The target is the flagellar basal body rod protein FlgB from Acidimicrobiaceae.

Target sequence: MGSTSIQALQFALDGLTAQQHAIANNLANVNTPGFQATNVSFQSSLSNALANGGTASATLSPSTNPESLDGNNVSTGNQLVRLQNNALAYQAVSDQLTTQFKILSGSMGGQF

Starting nanobody, numbered sequentially along the chain: EVQLVESGGGLVQAGGSLRLSCVASGIIILITKMAWYRQPPGNERDWVATIYFFETDYADSVKGRFTVSRDNAKNTLYLQMNSLEPEDTATYYCWDDDNKIWGQGTLVTVSS

Predicted structure:
């Protein structure tokens, strides 16, 4: 049955979107005195929702990066790497979701 | 139900190479934090490598020799092991870190 796989992949896209927004917000505040970066992580519940009927969730947490002299703890290099990985992950999940729709619907969707 | 089935183990001479496979069912490996562990005879399981989306990490003892990867279409995790040493002799396990599930293991024996 393909619908559980589609739900898991859709949850992953939602989590990746939330992650992208957090990364973008951190980068937008690289020069903001006192700013504390926020990270988004996906809990094991995405895979668990597929396997065991659990719920998927994303968690926001403060970064523990060392602070600069102005109290800001954004690591620009770290956030840019995370942004690139986020974009690659989003594309990979979107591709796999498209494949699942093609299997389920029997159509030649055409995306990507 | 989550299942992880490892294969590809065997006897190999020092300096040789092996590729291990872990076929997964009940999960989607693209969105799952996956790892390889190994258990040398008479010892505890040791972490070898982790993959999550496009982020990989390795134990110091295997960096540069081992590579973790996956094939999303086959829902299969791989461990490419090069320049094998007798100290690499162990049972290798696939680990689903999200659901806390072990595979059955595959034995690798490296002879001098």
């Amino acid at each position: 049955m393909g619908s559980t796989s589609i739900q898991a992949l859709q949850f992953a896209l939602d989590g990746l979107t939330a992650q992208q927004h957090a990364i973008a917000n951190n980068l937008a505040n690289v020069n903001t005195p006192g700013f504390q970066a926020t990270n988004v992580s996906f809990q094991s519940s995405l895979s668990n929702a597929l396997a065991n009927g659990g719920t998927a969730s994303a968690t926001l947490s403060p970064s523990t990066n060392p602070e600069s002299l102005d109290g800001n703890n954004v690591s620009t290099g770290n956030q840019l790497v995370r942004l690139q990985n986020n974009a690659l992950a989003y594309q990979a999940v979107s591709d796999q979701l498209t494949t699942q729709f093609k299997i389920l619907s029997g159509s030649m969707g055409g995306q990507f | 139900e989550v299942q992880l089935v490892e294969s590809g183990g065997g006897l190999v001479q020092a300096g040789g190479s092996l590729r291990l496979s872990c076929v997964a069912s009940g999960i989607i490996i693209l969105i799952t934090k996956m790892a390889w562990y190994r258990q040398p005879p008479g010892n505890e399981r040791d972490w070898v490598a982790t993959i999550y989306f496009f982020e990989t990490d390795y134990a110091d003892s295997v960096k540069g020799r081992f590579t973790v990867s996956r094939d999303n279409a086959k829902n299969t995790l791989y461990l490419q092991m090069n320049s094998l040493e007798p100290e690499d002799t162990a049972t290798y396990y696939c680990w689903d870190d999200d659901n806390k599930i072990w595979g059955q293991g595959t034995l690798v024996t490296v002879s001098s």

All structures and binding effects described here were predicted by computation, and none was measured.

## Variant 1

The first variant combined I31F, F53Y and D96H. In the starting binder, Ile31 of CDR1 packed against target Ala8 and Ala12, Phe53 of CDR2 against target Leu16, Phe42, Ala89 and Val93, and Asp96 of CDR3 grazed target Ser47. Together the substitutions were predicted to impair binding severely, leaving no reliable pose. A bulky ring at 31 or a hydroxyl at 53 may have fitted poorly among these nonpolar neighbours.

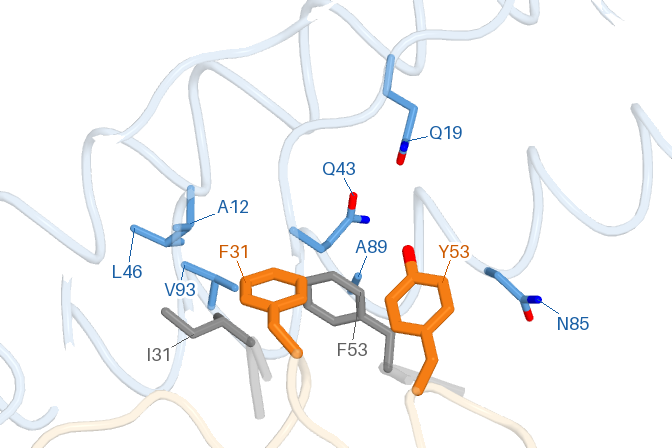
I31F and F53Y near target Ala12, Ala89 and Val93, with old side chains gray, new ones orange and target residues blue. These views use one predicted model apiece and draw its polar contacts as dashes; the description keeps to bonds found in a majority of the models.

## Variant 2

Next came I28V, Y52V and D98N. Binder Ile28 had rested on target Ser5 and Leu9, Tyr52 had brushed target Phe42, and Asp98 had lain against target Ser44 and Ser47. This set was predicted to impair binding. The pose shifted, Val28 only skimmed target Ser5 and Gln96, and neither Val52 nor Asn98 held a steady contact. The shorter valines probably offered too little surface.

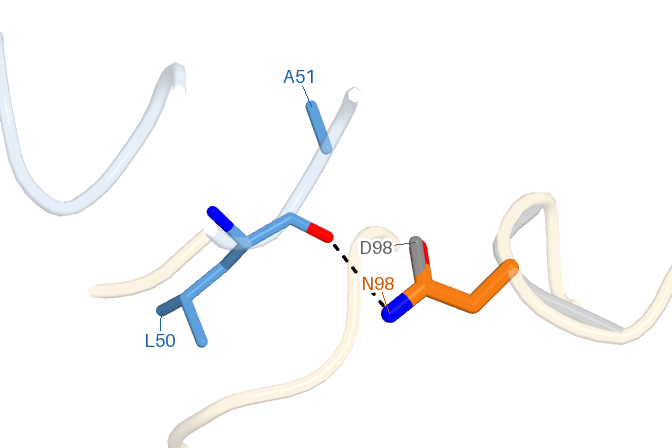
D98N near target Leu50 and Ala51, with the old binder laid onto the new pose.

## Variant 3

I31E, Y52F and F53I altered the binder residues facing target Ala8 and Ala12, Phe42, and the patch around Ala89, respectively. The prediction was a large impairment of binding, with no dependable placement. Burying a charge against alanines is a plausible cause, though so is losing the ring at 53.

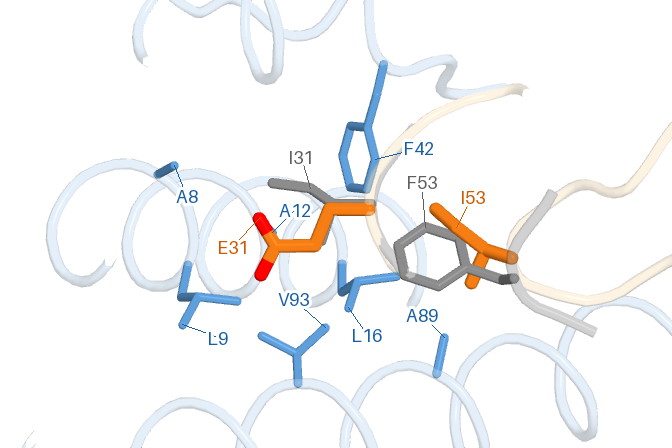
I31E and F53I laid onto the earlier pose, near target Ala8, Ala12, Phe42 and Val93.

## Variant 4

This variant carried I28L, Y52W and F54Y. Binder Ile28 had contacted target Ser5 and Leu9, Tyr52 had barely reached target Phe42, and Phe54 had covered target Leu88, Ala89 and Ala92. It was predicted to improve binding and became the working design.

Leu28 met target Met1 and Leu9, and the larger Trp52 packed on target Phe42 and Gln43. Tyr54 kept the old ring's contacts and added packing and a backbone hydrogen bond with target Asn85. Broader coverage by both aromatics may explain the gain, although no substitution was isolated.

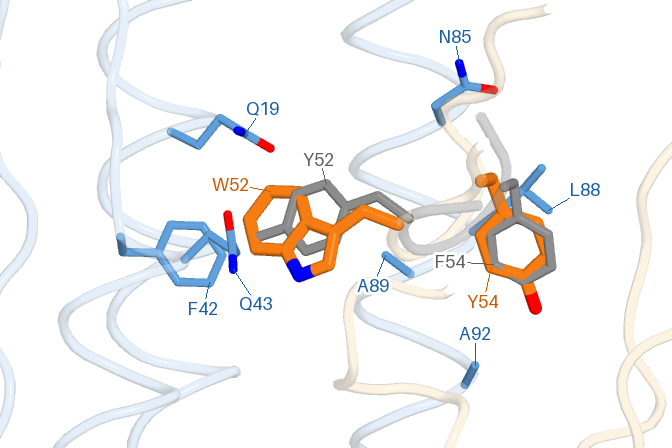
F54Y and Y52W beside target Phe42, Gln43, Asn85 and Leu88.

## Variant 5

E55K and D98M each removed a negative charge from the binder. Glu55 had lightly touched target Gln19, Arg82 and Asn85, while Asp98 had hydrogen-bonded to target Gln43 and packed on Ser47. Predicted binding was greatly impaired, and no credible pose emerged. Lysine may have been repelled by target Arg82, and methionine could not replace the aspartate's hydrogen bond.

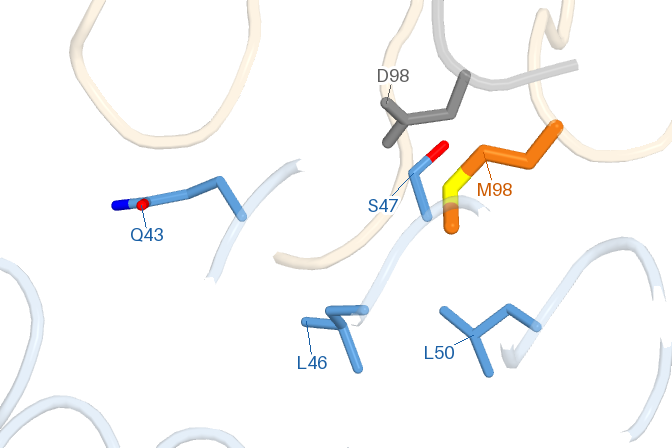
D98M near target Gln43, Ser47 and Leu50.

## Variant 6

I31L and T32I changed adjacent CDR1 residues. Binder Ile31 had packed on target Ala8 and Leu50, whereas Thr32 had no steady partner in the working design. The pair was predicted to improve binding and was carried forward.

Leu31 reached target Ala8, Leu9, Leu46 and Leu50, and Ile32 just touched Leu50, although binder Phe53 lost target Leu16. Leucine branches farther from the backbone than isoleucine, which may have let it settle among the target's leucines.

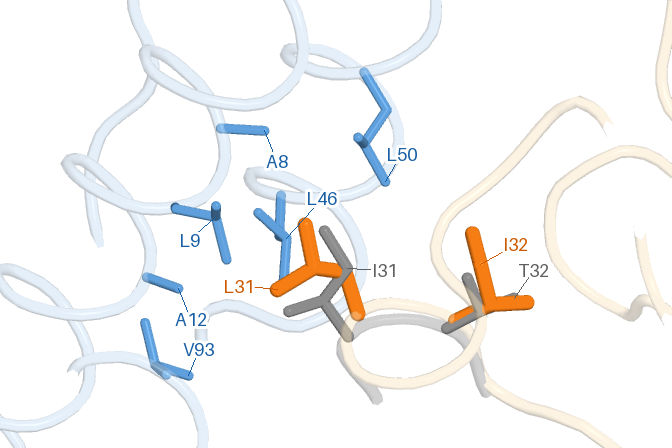
I31L and T32I near target Ala8, Leu9, Leu46 and Leu50.

## Variant 7

K33Y replaced a binder lysine lying against target Gln43, and Y54G removed the ring spanning target Asn85, Leu88, Ala89 and Ala92. The model predicted sharply impaired binding and could not place the binder confidently. Glycine probably left that helical face uncovered, though Tyr33 may also have crowded the interface.

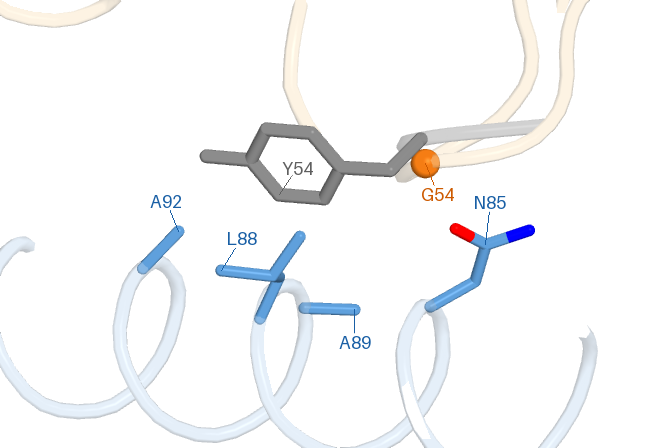
Y54G laid onto the earlier pose, beside target Asn85, Leu88, Ala89 and Ala92.

## Variant 8

Here the substitutions were G26A, L28I and D98A. Binder Gly26 had grazed target Met1, Leu28 had packed on target Leu9 and Gln96, and Asp98 had bonded to target Gln43 while resting on Ser47. The combination was predicted to impair binding. Ala26 had no stable contact, Ile28 kept only Leu9, and Ala98 only Ser47. Losing the hydrogen bond may have mattered in this setting.

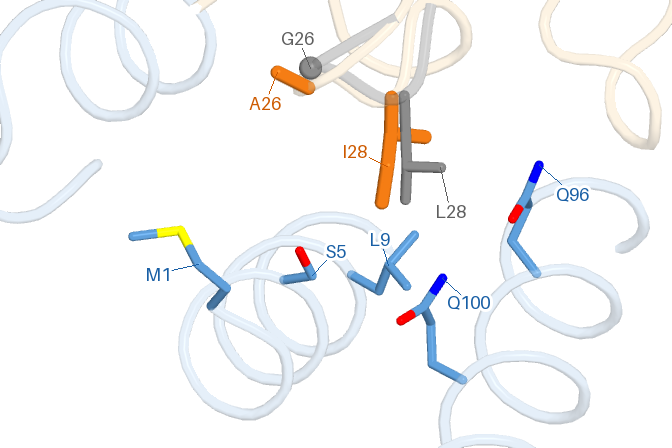
L28I and G26A near target Met1, Leu9 and Gln96.

## Variant 9

L28I was joined by W52L and T56I. Binder Leu28 had contacted target Leu9 and Gln96, Trp52 had covered target Phe42 and Gln43, and Thr56 had no regular partner. Binding was predicted to be impaired. Ile28 met target Ser5 and Leu9, Ile56 stayed unengaged, Leu52 retained only Gln43, and binder Phe53 lost target Val93. The smaller residue at 52 may have loosened CDR2's packing.

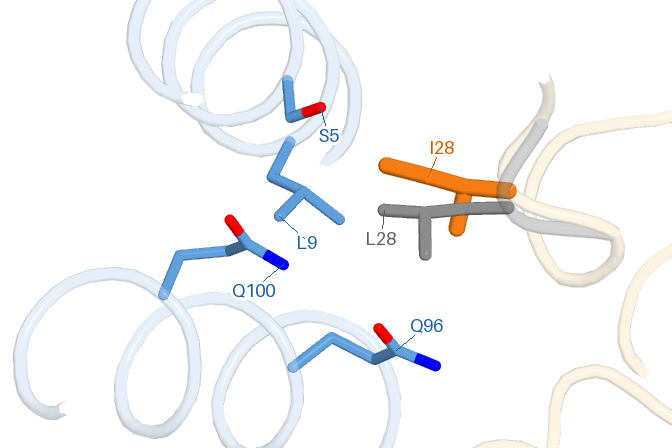
L28I near target Ser5, Leu9 and Gln96.

## Variant 10

L28I and T56I were then tried with binder Trp52 intact, again changing the contact with target Leu9 and Gln96 and an unengaged threonine. Predicted binding was essentially unchanged, and the working design stayed. Ile28 kept both partners and Ile56 found none, while binder Lys33 lost target Gln43. The comparison pointed to W52L as the liability in variant 9.

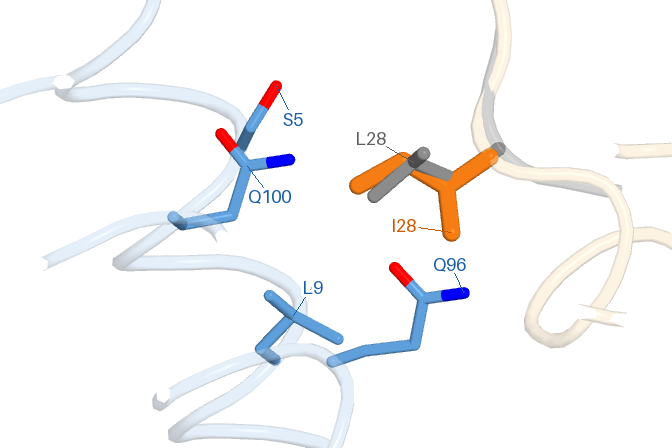
L28I beside target Leu9, Gln96 and Gln100.

## Variant 11

I32V, W52Y and Y54F each trimmed a binder side chain. Ile32 had brushed target Leu50, Trp52 had packed on target Phe42 and Gln43, and Tyr54 had extended from target Asn85 to Ala92. These changes were predicted to impair binding. Val32 lost steady contact, Tyr52 only grazed Phe42, and Phe54 lost Asn85. New contacts from binder Leu28 to target Ser5 and binder Phe53 to target Leu16 apparently did not compensate.

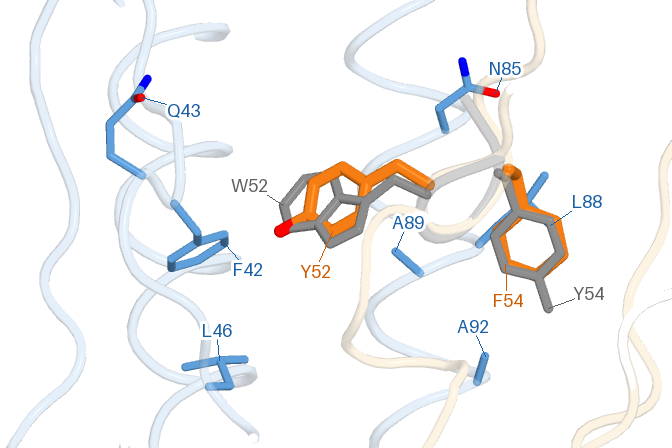
Y54F and W52Y near target Phe42, Gln43 and Asn85.

## Variant 12

G26A, L28I and T56I revisited binder Gly26 beside target Met1, Leu28 on target Leu9 and Gln96, and the free Thr56. The prediction showed little change, so none was kept. Ala26 and Ile56 had no lasting contacts, and Ile28 lightly touched target Ser5, Leu9 and Gln96. That tolerance suggested D98A had been the costly substitution in variant 8.

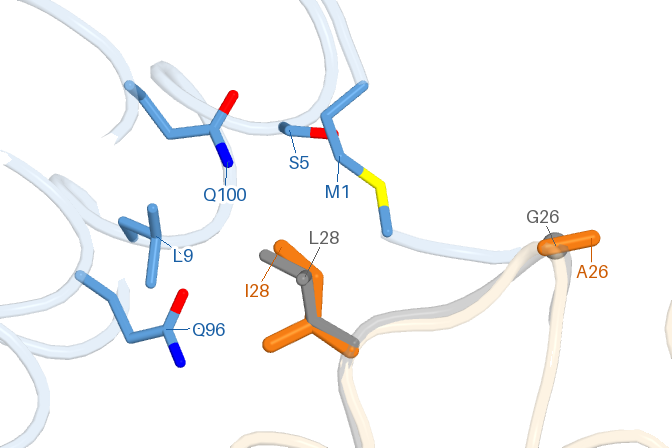
L28I and G26A near target Met1, Ser5 and Leu9.

## Variant 13

This variant brought together G26A, W52L and D98A. Binder Gly26 had skimmed target Met1, Trp52 had covered target Phe42 and Gln43, and Asp98 had engaged target Gln43 and Ser47. The trio was predicted to improve binding and became the working design.

Ala26 made no steady contact, Leu52 packed on target Gln43 and Ser44, and Ala98 brushed target Ser47 and Ala51. Binder Ile32 gained packing on target Ser47, Lys33 a backbone hydrogen bond with it, and Phe53 a contact with target Gln43. Meanwhile, binder Leu31, Lys33 and Phe53 lost target Leu46, Gln43 and Val93, respectively.

W52L and D98A had each looked harmful without the other. Shrinking both may have let the binder reseat against this target helix, so their effects probably depended on context.

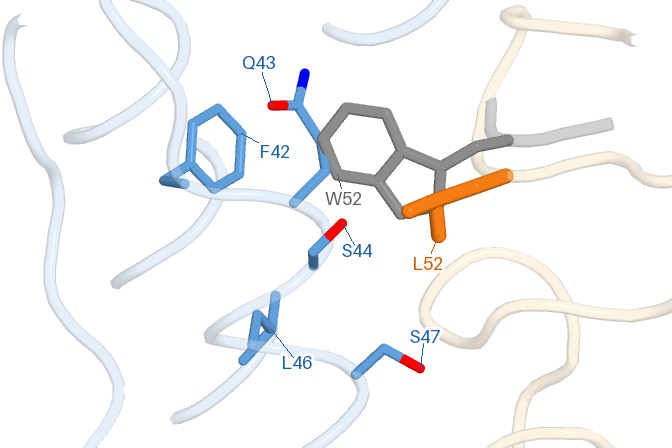
W52L near target Phe42, Gln43 and Ser44.

## Variant 14

F53L, Y54F and A98S came next. Binder Phe53 had packed on target Phe42, Gln43 and Ala89, Tyr54 on the stretch from target Asn85 to Ala92, and Ala98 lightly on target Ser47 and Ala51. A large impairment of binding was predicted, without a trustworthy pose. Losing one ring and its neighbour's hydroxyl may have undermined CDR2's fit.

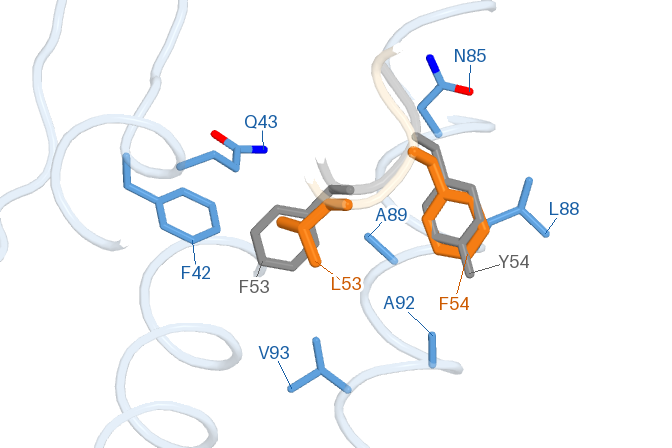
Y54F and F53L near target Phe42, Asn85 and Ala89.

## Variant 15

L30Y, I32L and A98G replaced binder Leu30 on target Ala92 and Val93, Ile32 on target Ser47 and Leu50, and Ala98 near target Ser47 and Ala51. They were predicted to impair binding heavily, and the pose became uncertain. Tyrosine may have been too large at 30, but no contacts were available to separate the three effects.

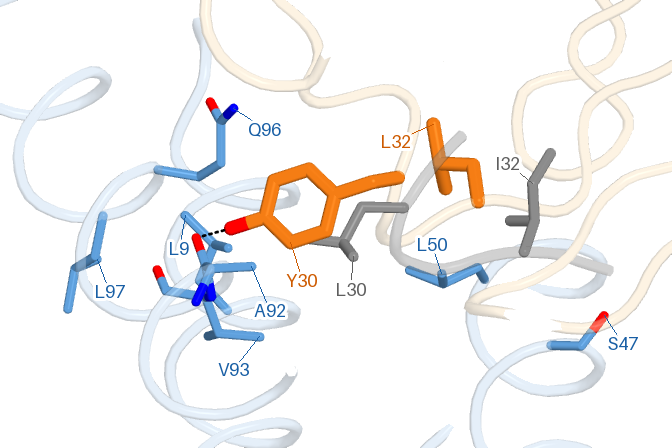
L30Y and I32L near target Ser47, Leu50, Ala92 and Val93.

## Variant 16

I32L was paired with F53H, changing the binder's contacts with target Ser47 and Leu50 and with target Phe42, Gln43 and Ala89. Predicted binding was badly impaired, with no convincing pose. Polar histidine may have suited the largely nonpolar site poorly, or leucine's shape may not have fitted at 32.

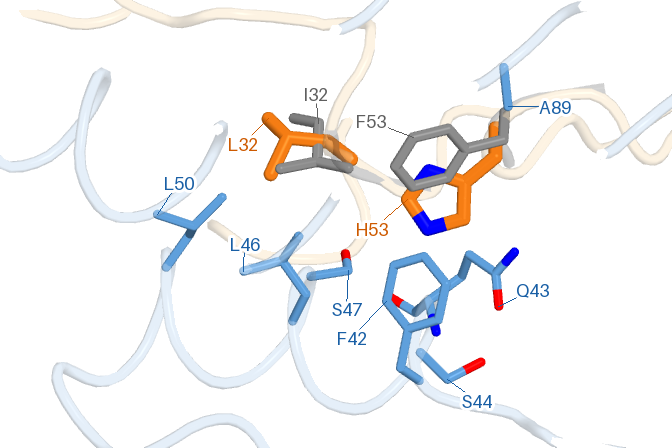
F53H and I32L laid onto the earlier pose, near target Phe42, Ser47, Leu50 and Ala89.

## Variant 17

This variant made L28I, I32V and L52Y. Binder Leu28 had rested on target Leu9 and Gln96, Ile32 on target Ser47 and Leu50, and Leu52 on target Gln43 and Ser44. The result was a strong predicted impairment of binding.

Ile28 and Val32 made only glancing contacts. Tyr52 packed on target Gln43 and hydrogen-bonded to its backbone, and binder Phe53 regained target Val93. However, the hydrogen bonds from binder Lys33 to target Ser47 and binder Glu55 to target Asn85 disappeared. Those losses and looser CDR1 packing probably outweighed the gains.

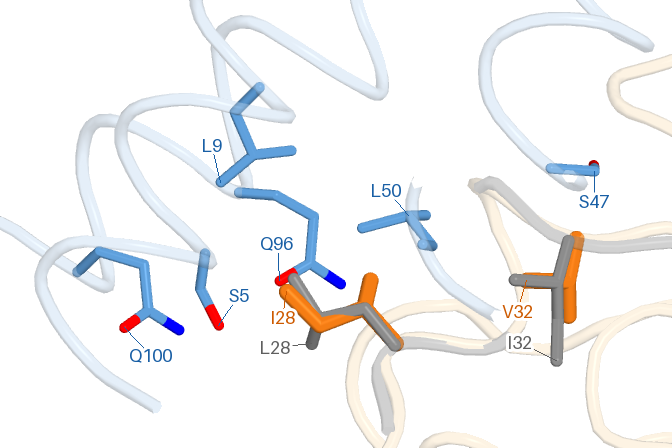
L28I and I32V near target Leu9, Ser47, Leu50 and Gln96.

## What the target favors

Variant 13 was the best design, carrying G26A, I28L, I31L, T32I, Y52L, F54Y and D98A. It was predicted to bind far better than the starting nanobody, with moderate confidence in its interface.

Final sequence: EVQLVESGGGLVQAGGSLRLSCVASAILILLIKMAWYRQPPGNERDWVATILFYETDYADSVKGRFTVSRDNAKNTLYLQMNSLEPEDTATYYCWDDANKIWGQGTLVTVSS

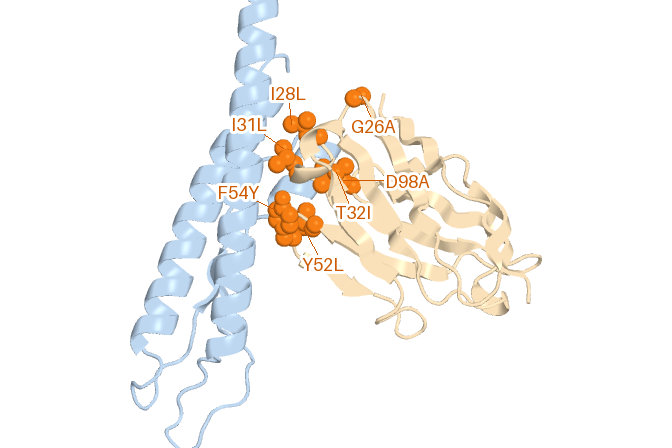
The final complex, with the target pale blue, the binder pale orange and side chains that differ from the start shown as orange spheres.

In CDR1, the predictions favored aliphatic side chains: Leu28 on target Leu9 and Gln96, Leu30 on target Ala92 and Val93, Leu31 on target Leu9 and Leu50, and Ile32 on target Ser47 and Leu50. In CDR2, they favored Phe53 against target Phe42, Gln43 and Ala89, and Tyr54 along the target helix from Asn85 to Ala92. Hydrogen bonds from binder Lys33 to target Ser47 and binder Glu55 to target Asn85 supplemented this packing. Binder positions 52 and 98 appeared best chosen together, with leucine and alanine the preferred pair.

The predictions disfavored variants that replaced binder Phe53, put a ring at 30 or 31, charged 31, reversed the charge at 55, or moved away from Ile32 or Tyr54. Each of those changes came with other substitutions, so its individual cost remained uncertain.